The target is a MarR family winged helix-turn-helix transcriptional regulator from Actinomycetes.

Target sequence: MDVPREDPASTADTTPPLTRRVGYVLKQALGLMRARMDEDLRPHGLTVPQYACLELLHGPADESPLELTNAELARGAFVSAQSMNQVVKTLHDRGLVERPAESVSGRRQPVRLTAAGRAAVTAAQGEVRAIEKRMLAPLTAAEGEATVAALTAMVAALHERPD

Starting nanobody, numbered sequentially along the chain: QVQLVESGGGLVQAGGTLKLSCAASGSIGSIISEAWYRQAPGKQRELVASIDPGFITNYADSVKGRFTISKDNAENTLYLRMNSLKPEDTAVYYCKALNIRRFRFADYWGQGTQVTVSS

The predicted pose of the binder on its target:
């Protein structure tokens, strides 16, 4: 780092080159992660959106599985409603998800995992968590935590509207 | 649902100090950001300070060095310590929490607490 000058002028344009901008690096990381998920889920007979649907319905190990509508699933998996409708239909036809039998007035019917669905996501979960572990391997625990915190702060900043 | 209740506002002379509190209750485990906003009469509501996971803080330029945001996770309480208060700091102060519930962003606001700084 060069010795700073005493004058009051601020530094020049500090815009990094494209390949060092945070948005570009995020896109690279996501693309590589998605490619590894596609590869590792294939032996489990699941596409990435199918796994995402099952994982969203799968709660923490010590809680009941979630019941989510197709719209909620589409939002959580970052896919279109049309795409998630097809995913849910396929998983339902395979016996991995079900709709509760109760009719609901004015409410869309939610989806939940069957016992087979829980088994399928549990069997595949290790593959996806291994990808996460590999991504974090060059980092200390503190650096990993700071990365999640920084990404969360960026999400919050983009949600806030400039005024 | 998240409920936010502010306290600690009041009348103070210029140069004085106040500490605002915001107690959070309800579905607080999904909160991803907390902040103080203020609104002076006839003005737009503006961000004063925010605190995110990992204790990442941000301040409006007008309050840097004078105000400190902090969070007590054990008590689920957000604080704003305001030092060297100026008449320009007169406003209603609002606590805000950003939550994600069922994959949607949700903003929760307190009812506000009045801060009046006399010259």
């Amino acid at each position: 780092m060069d010795v700073p000058r005493e004058d009051p002028a601020s530094t020049a344009d500090t815009t990094p080159p494209l390949t060092r901008r945070v948005g570009y690096v995020l896109k690279q990381a996501l693309g590589l992660m998605r490619a590894r998920m596609d590869e590792d889920l294939r032996p489990h007979g699941l596409t990435v959106p199918q796994y995402a649907c099952l994982e969203l319905l799968h709660g923490p190990a010590d809680e009941s599985p979630l019941e989510l509508t197709n719209a909620e699933l589409a939002r959580g998996a970052f896919v279109s409603a049309q795409s998630m409708n097809q995913v849910v239909k396929t998983l339902h036809d395979r016996g991995l998800v079900e709709r509760p039998a109760e009719s609901v007035s004015g409410r869309r019917q939610p989806v939940r995992l069957t016992a087979a669905g829980r088994a399928a996501v549990t069997a595949a979960q290790g593959e996806v968590r291994a990808i996460e572990k590999r991504m974090l391997a060059p980092l200390t625990a503190a650096e990993g935590e700071a990365t999640v915190a920084a990404l969360t702060a960026m999400v919050a900043a983009l949600h806030e509207r400039p005024d | 649902q998240v409920q936010l209740v502010e306290s600690g506002g009041g009348l103070v002379q210029a140069g004085g100090t106040l500490k605002l509190s915001c107690a959070a209750s309800g579905s607080i485990g999904s909160i991803i950001s907390e902040a103080w906003y203020r609104q002076a009469p006839g003005k737009q509501r503006e961000l004063v300070a925010s605190i995110d996971p990992g204790f990442i803080t941000n301040y409006a330029d007008s309050v840097k060095g004078r105000f400190t945001i902090s969070k007590d996770n054990a008590e689920n309480t957000l604080y704003l310590r305001m030092n060297s208060l100026k008449p320009e700091d007169t406003a209603v102060y609002y606590c805000k929490a950003l939550n994600i519930r069922r994959f949607r962003f949700a903003d929760y606001w307190g009812q506000g607490t009045q801060v009046t700084v006399s010259s």

All structures and binding effects here are predictions from modelled interfaces, not measurements.

The first candidate, F103Q/F105Y, is predicted to destabilize the complex severely. In the starting design's CDR3, Phe103 nestles among the target's Leu56, Leu68, Glu72, Arg75 and Gly76, while Phe105 rests on target Val155 and His159. Both swaps add polar groups, which may suit these partly hydrophobic surfaces poorly, but the variant has no reliable pose to confirm this. The starting design is kept.

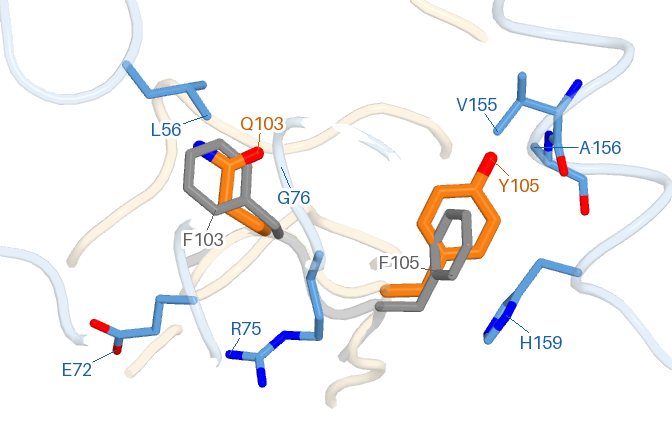
F103Q/F105Y overlaid on the earlier pose, with old side chains gray, new ones orange, and target residues, including Leu56, Leu68, Val155 and His159, blue. Here and below, any dashes link polar atoms that lie close in one sampled model; only those that persist from model to model count as bonds in the text.

I56Y/R102P also brings a large predicted loss of stability. In CDR2, Ile56 touches target Ala149. In CDR3, Arg102 forms a salt bridge with target Glu72 and hydrogen bonds to the backbone of target Glu67, while its own backbone bonds to target Arg75. Proline removes the charge and constrains the loop, a plausible cause, though the variant cannot be placed with confidence.

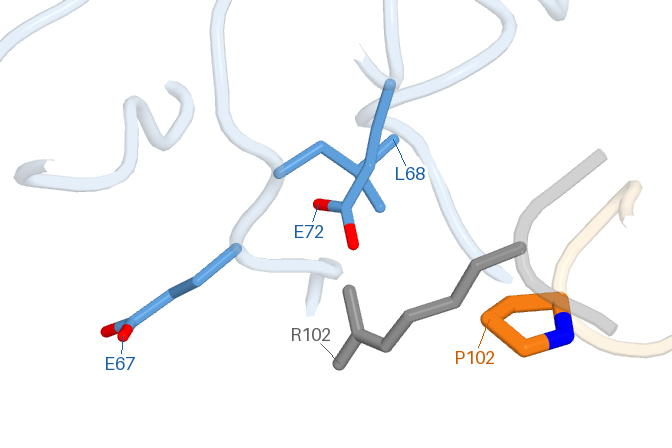
R102P overlaid on the earlier pose, beside target Glu67, Leu68 and Glu72.

With I32N/L98S, the complex is predicted to be far less stable. Ile32 in CDR1 originally lies against target Thr152, and Leu98 in CDR3 against target Ala156 and His159. Polar replacements probably cover this face of the helix less well, although no dependable pose emerges.

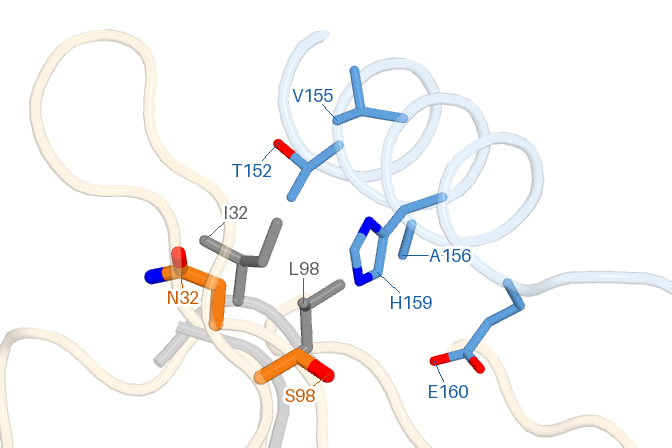
I32N/L98S overlaid on the earlier pose, near target Thr152, Ala156 and His159.

R102E/F103L is predicted to destabilize the complex greatly. The new geometry is uncertain, but in the old arrangement glutamate would face target Glu72, turning an attraction into a repulsion. Leucine would also offer less surface than the ring of the nanobody's Phe103.

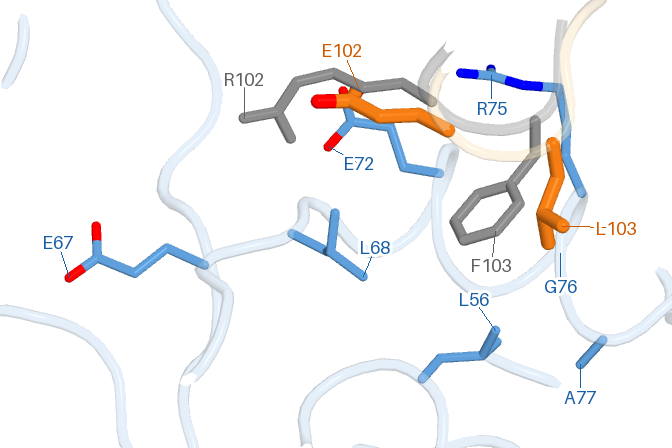
R102E/F103L overlaid on the earlier pose, among target Leu56, Glu67, Leu68, Glu72 and Arg75.

Strong destabilization is also predicted for G54Y/F103L. Gly54 in CDR2 only grazes target Ala149, and tyrosine adds bulk while restricting the backbone. Losing the nanobody's Phe103 ring is again a suspect, but without a trustworthy pose or a single swap, the two effects cannot be separated.

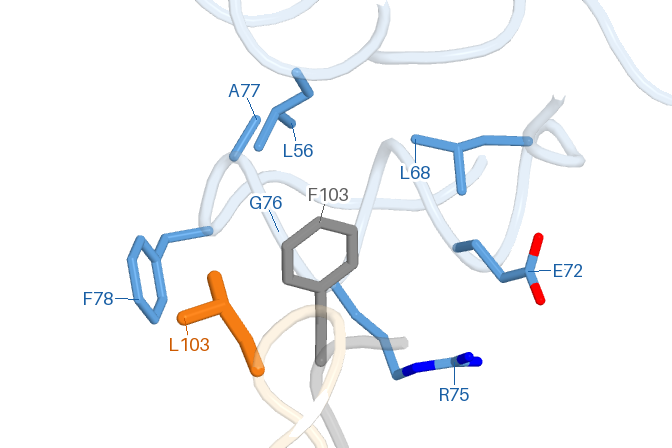
F103L overlaid on the earlier pose, with target Leu56, Leu68, Arg75 and Gly76.

The candidate I56V/R102P is predicted to leave the complex much less stable, and its placement is unresolved. Valine merely trims the side chain beside target Ala149. Since both a larger and a smaller residue at nanobody position 56 fare badly alongside Pro102, the proline is the likelier cause.

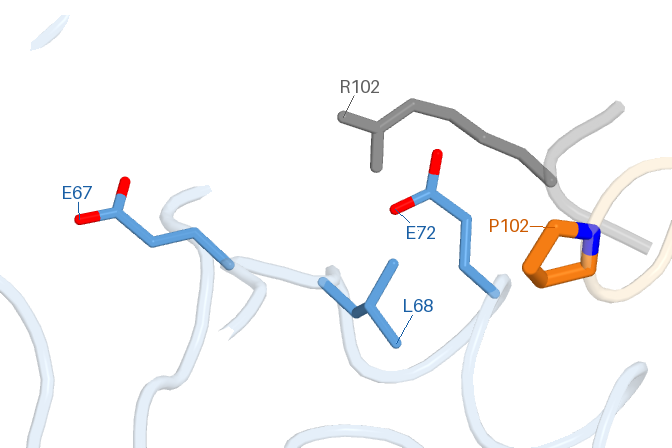
R102P superimposed on the earlier pose, with target Glu67, Leu68 and Glu72.

For L98P/R102Y, the prediction is a sharply destabilized complex with no well-defined pose. Proline could distort CDR3 where Leu98 meets target Ala156 and His159, and uncharged tyrosine cannot replace the salt bridge to target Glu72. The starting nanobody remains the best design so far.

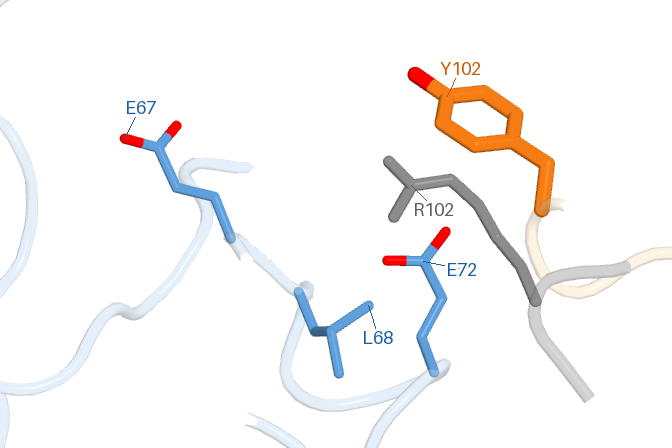
R102Y overlaid on the earlier pose, near target Glu67, Leu68 and Glu72.

I56F/R104S leaves predicted stability essentially unchanged. The nanobody's Phe56 reaches target Ala150 as well as Ala149. In CDR3, Ser104 hydrogen bonds to target Arg75, where Arg104 had brought two positive charges together. Both changes look helpful, so the contacts do not explain the lack of gain. Neither swap is retained.

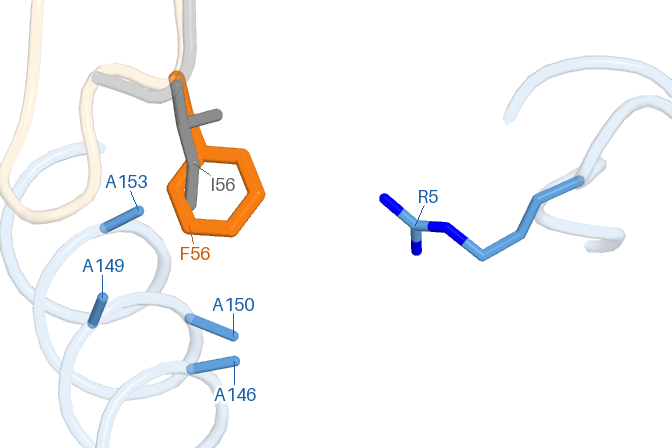
I56F beside target Ala146, Ala149, Ala150 and Ala153.

D52S/R104E is predicted to stabilize the complex. The nanobody's Glu104 lies against target Arg75 and forms a salt bridge with it, replacing repulsion with attraction. In CDR2, Ser52 touches target Ala153 as aspartate did, and Ile56 now reaches that alanine too, while CDR3's Phe103 loses contact with target Glu72. The charge reversal is an appealing explanation, though its share is not isolated. This becomes the best design so far.

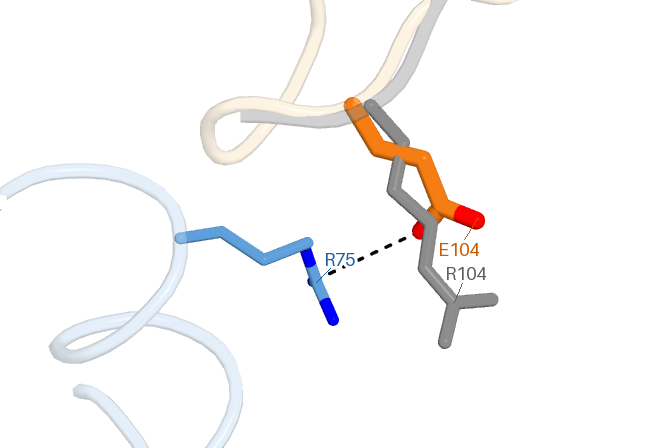
R104E next to target Arg75.

Added to that design, S33K/F105L is predicted to destabilize the complex markedly. Ser33 in CDR1 scarcely reaches target Ala156 and Glu160, whereas lysine contacts both and forms a salt bridge with the glutamate. However, the nanobody's Leu105 keeps only target His159, giving up Val155, and its Ile56 loses target Ala153. An added charge pair apparently need not compensate for lost hydrophobic packing. Both swaps are dropped.

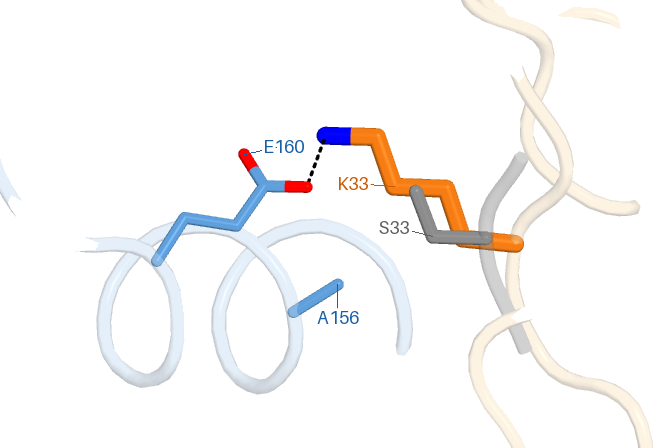
S33K beside target Ala156 and Glu160.

F105W/D107E lowers the predicted stability of the complex. Tryptophan preserves the contacts with target Val155 and His159, but in CDR3 the longer Glu107 loses the hydrogen bond that Asp107 makes to that histidine. Elsewhere, the nanobody's Phe103 gains a backbone hydrogen bond to target Arg75, and its Ile32 parts from target Thr152. The larger side chains may shift the fit along the helix, and neither is kept.

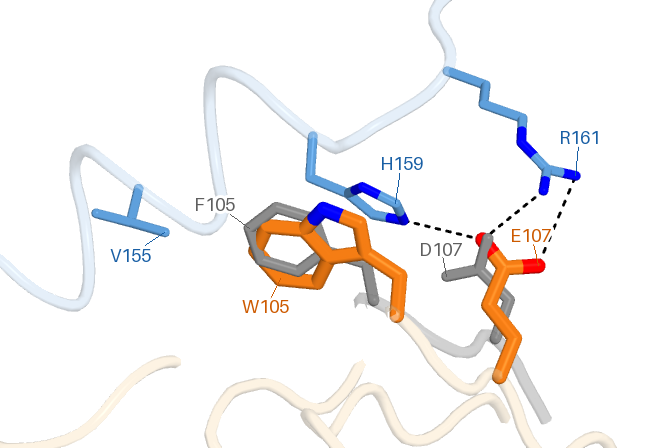
F105W/D107E with target Val155, His159 and Arg161.

A large destabilization is predicted for L98Y/F105S. The original nanobody residues, Leu98 and Phe105, both lean on target His159. Tyrosine may crowd this spot, while serine would leave target Val155 uncovered, though no reliable pose supports either idea. The best design so far still carries only D52S/R104E.

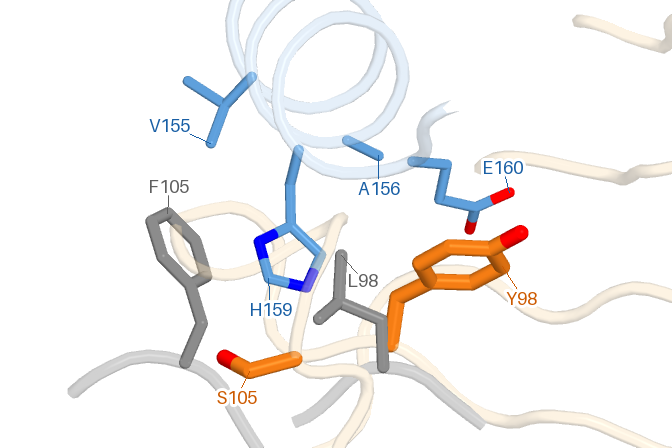
L98Y/F105S overlaid on the earlier pose, near target Val155, Ala156, His159 and Glu160.

F55G/L98I yields a predicted gain in stability. The nanobody's Ile98 stays on target His159 and trades target Ala156 for Glu160. Its Ile32 picks up target Ala156 and its Ile56 adds target Ala149 and Ala150, while its Pro53 leaves target Thr152. Position 55 in CDR2 has no persistent target contact before or after, but glycine could let the loop settle differently. Either swap may drive the repacking, and both are carried forward.

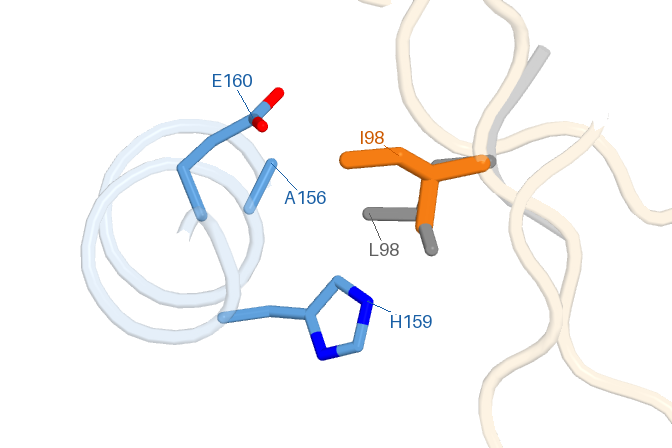
L98I against target Ala156, His159 and Glu160.

I32L/F103I is predicted to destabilize the complex heavily, leaving its pose uncertain. In the best design so far, Ile32 covers target Thr152 and Ala156, and Phe103 sits among target Leu56, Leu68, Arg75 and Gly76. Both replacements remain hydrophobic, which suggests that shape matters at one or both sites. The pair is set aside.

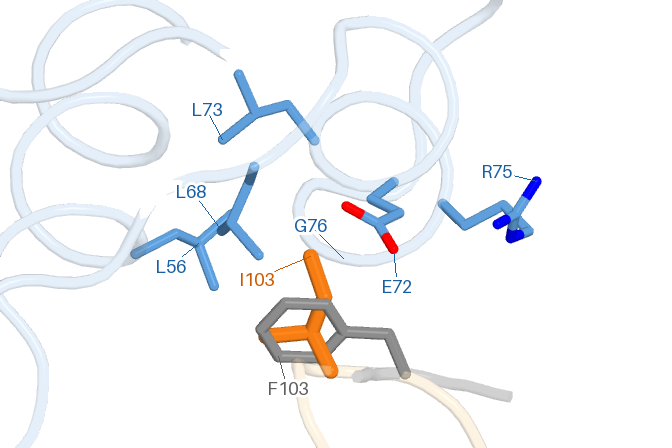
F103I overlaid on the earlier pose, among target Leu56, Leu68, Arg75 and Gly76.

With I56Y/N99Q, the complex is predicted to become more stable. The nanobody's Tyr56 covers target Ala149, Ala150 and Ala153, just as isoleucine does, and neither residue at CDR3 position 99 holds a steady target contact. Farther away, framework Tyr37 gains packing against target Glu160 and Arg161 and a hydrogen bond to the latter's backbone, while CDR3's Arg102 loses its backbone bond to target Arg75. The benefit may be indirect and cannot be assigned to either swap. Both are kept, and the tolerance of Tyr56 further implicates proline in the earlier I56Y/R102P result.

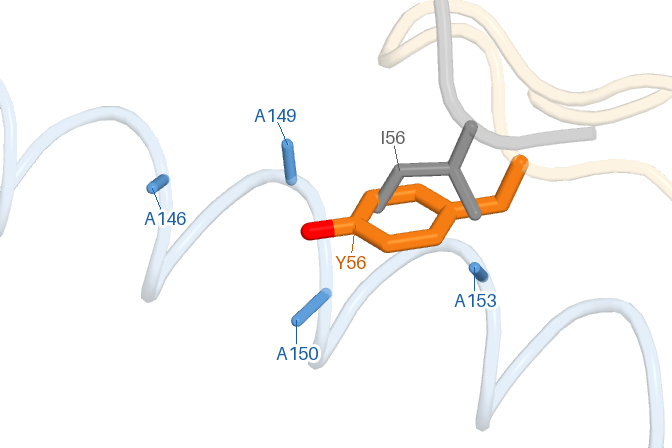
I56Y beside target Ala146, Ala149, Ala150 and Ala153.

The best design overall carries D52S/F55G/I56Y/L98I/N99Q/R104E. It is predicted to form a far more stable complex than the starting nanobody, with a confidently modelled interface.

Final sequence: QVQLVESGGGLVQAGGTLKLSCAASGSIGSIISEAWYRQAPGKQRELVASISPGGYTNYADSVKGRFTISKDNAENTLYLRMNSLKPEDTAVYYCKAIQIRRFEFADYWGQGTQVTVSS

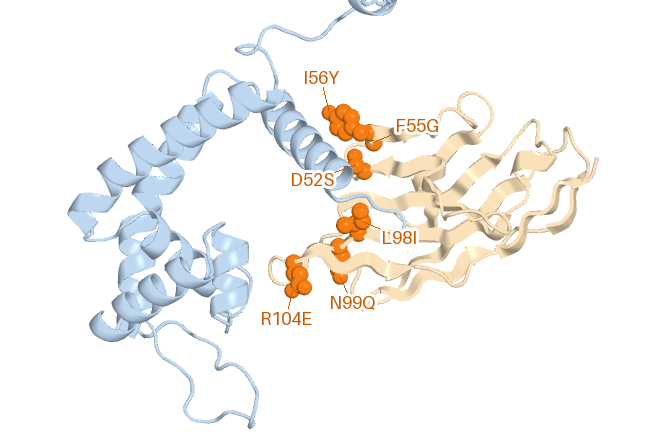
The whole final complex, with the target pale blue, the nanobody pale orange, and side chains that differ from the start as orange spheres.

Around the target's Glu72 and Arg75, the predictions favor a binder with complementary charges flanking an aromatic ring. In CDR3, Arg102 pairs with the glutamate, Glu104 pairs with the arginine, and Phe103 reaches target Leu56 and Leu68.

Along the target helix from Ala149 to His159, they favor well-fitted, largely hydrophobic side chains: the binder's Tyr56 over the alanines, Ile32 and Ile98 farther along, and Phe105 against target Val155 and His159. Polar contacts complete the interface, with the binder's Tyr37 and Lys96 engaging target Glu160 and Arg161, and its Asp107 linking target His159 and Arg161.

The predictions disfavor candidates that replace the binder's Arg102, Phe103 or Phe105, alter Ile32, lengthen Asp107, or put serine, proline or tyrosine at position 98. Because every swap comes paired with another, these lessons are firmest at binder positions 102, 103 and 105, where several different pairings agree.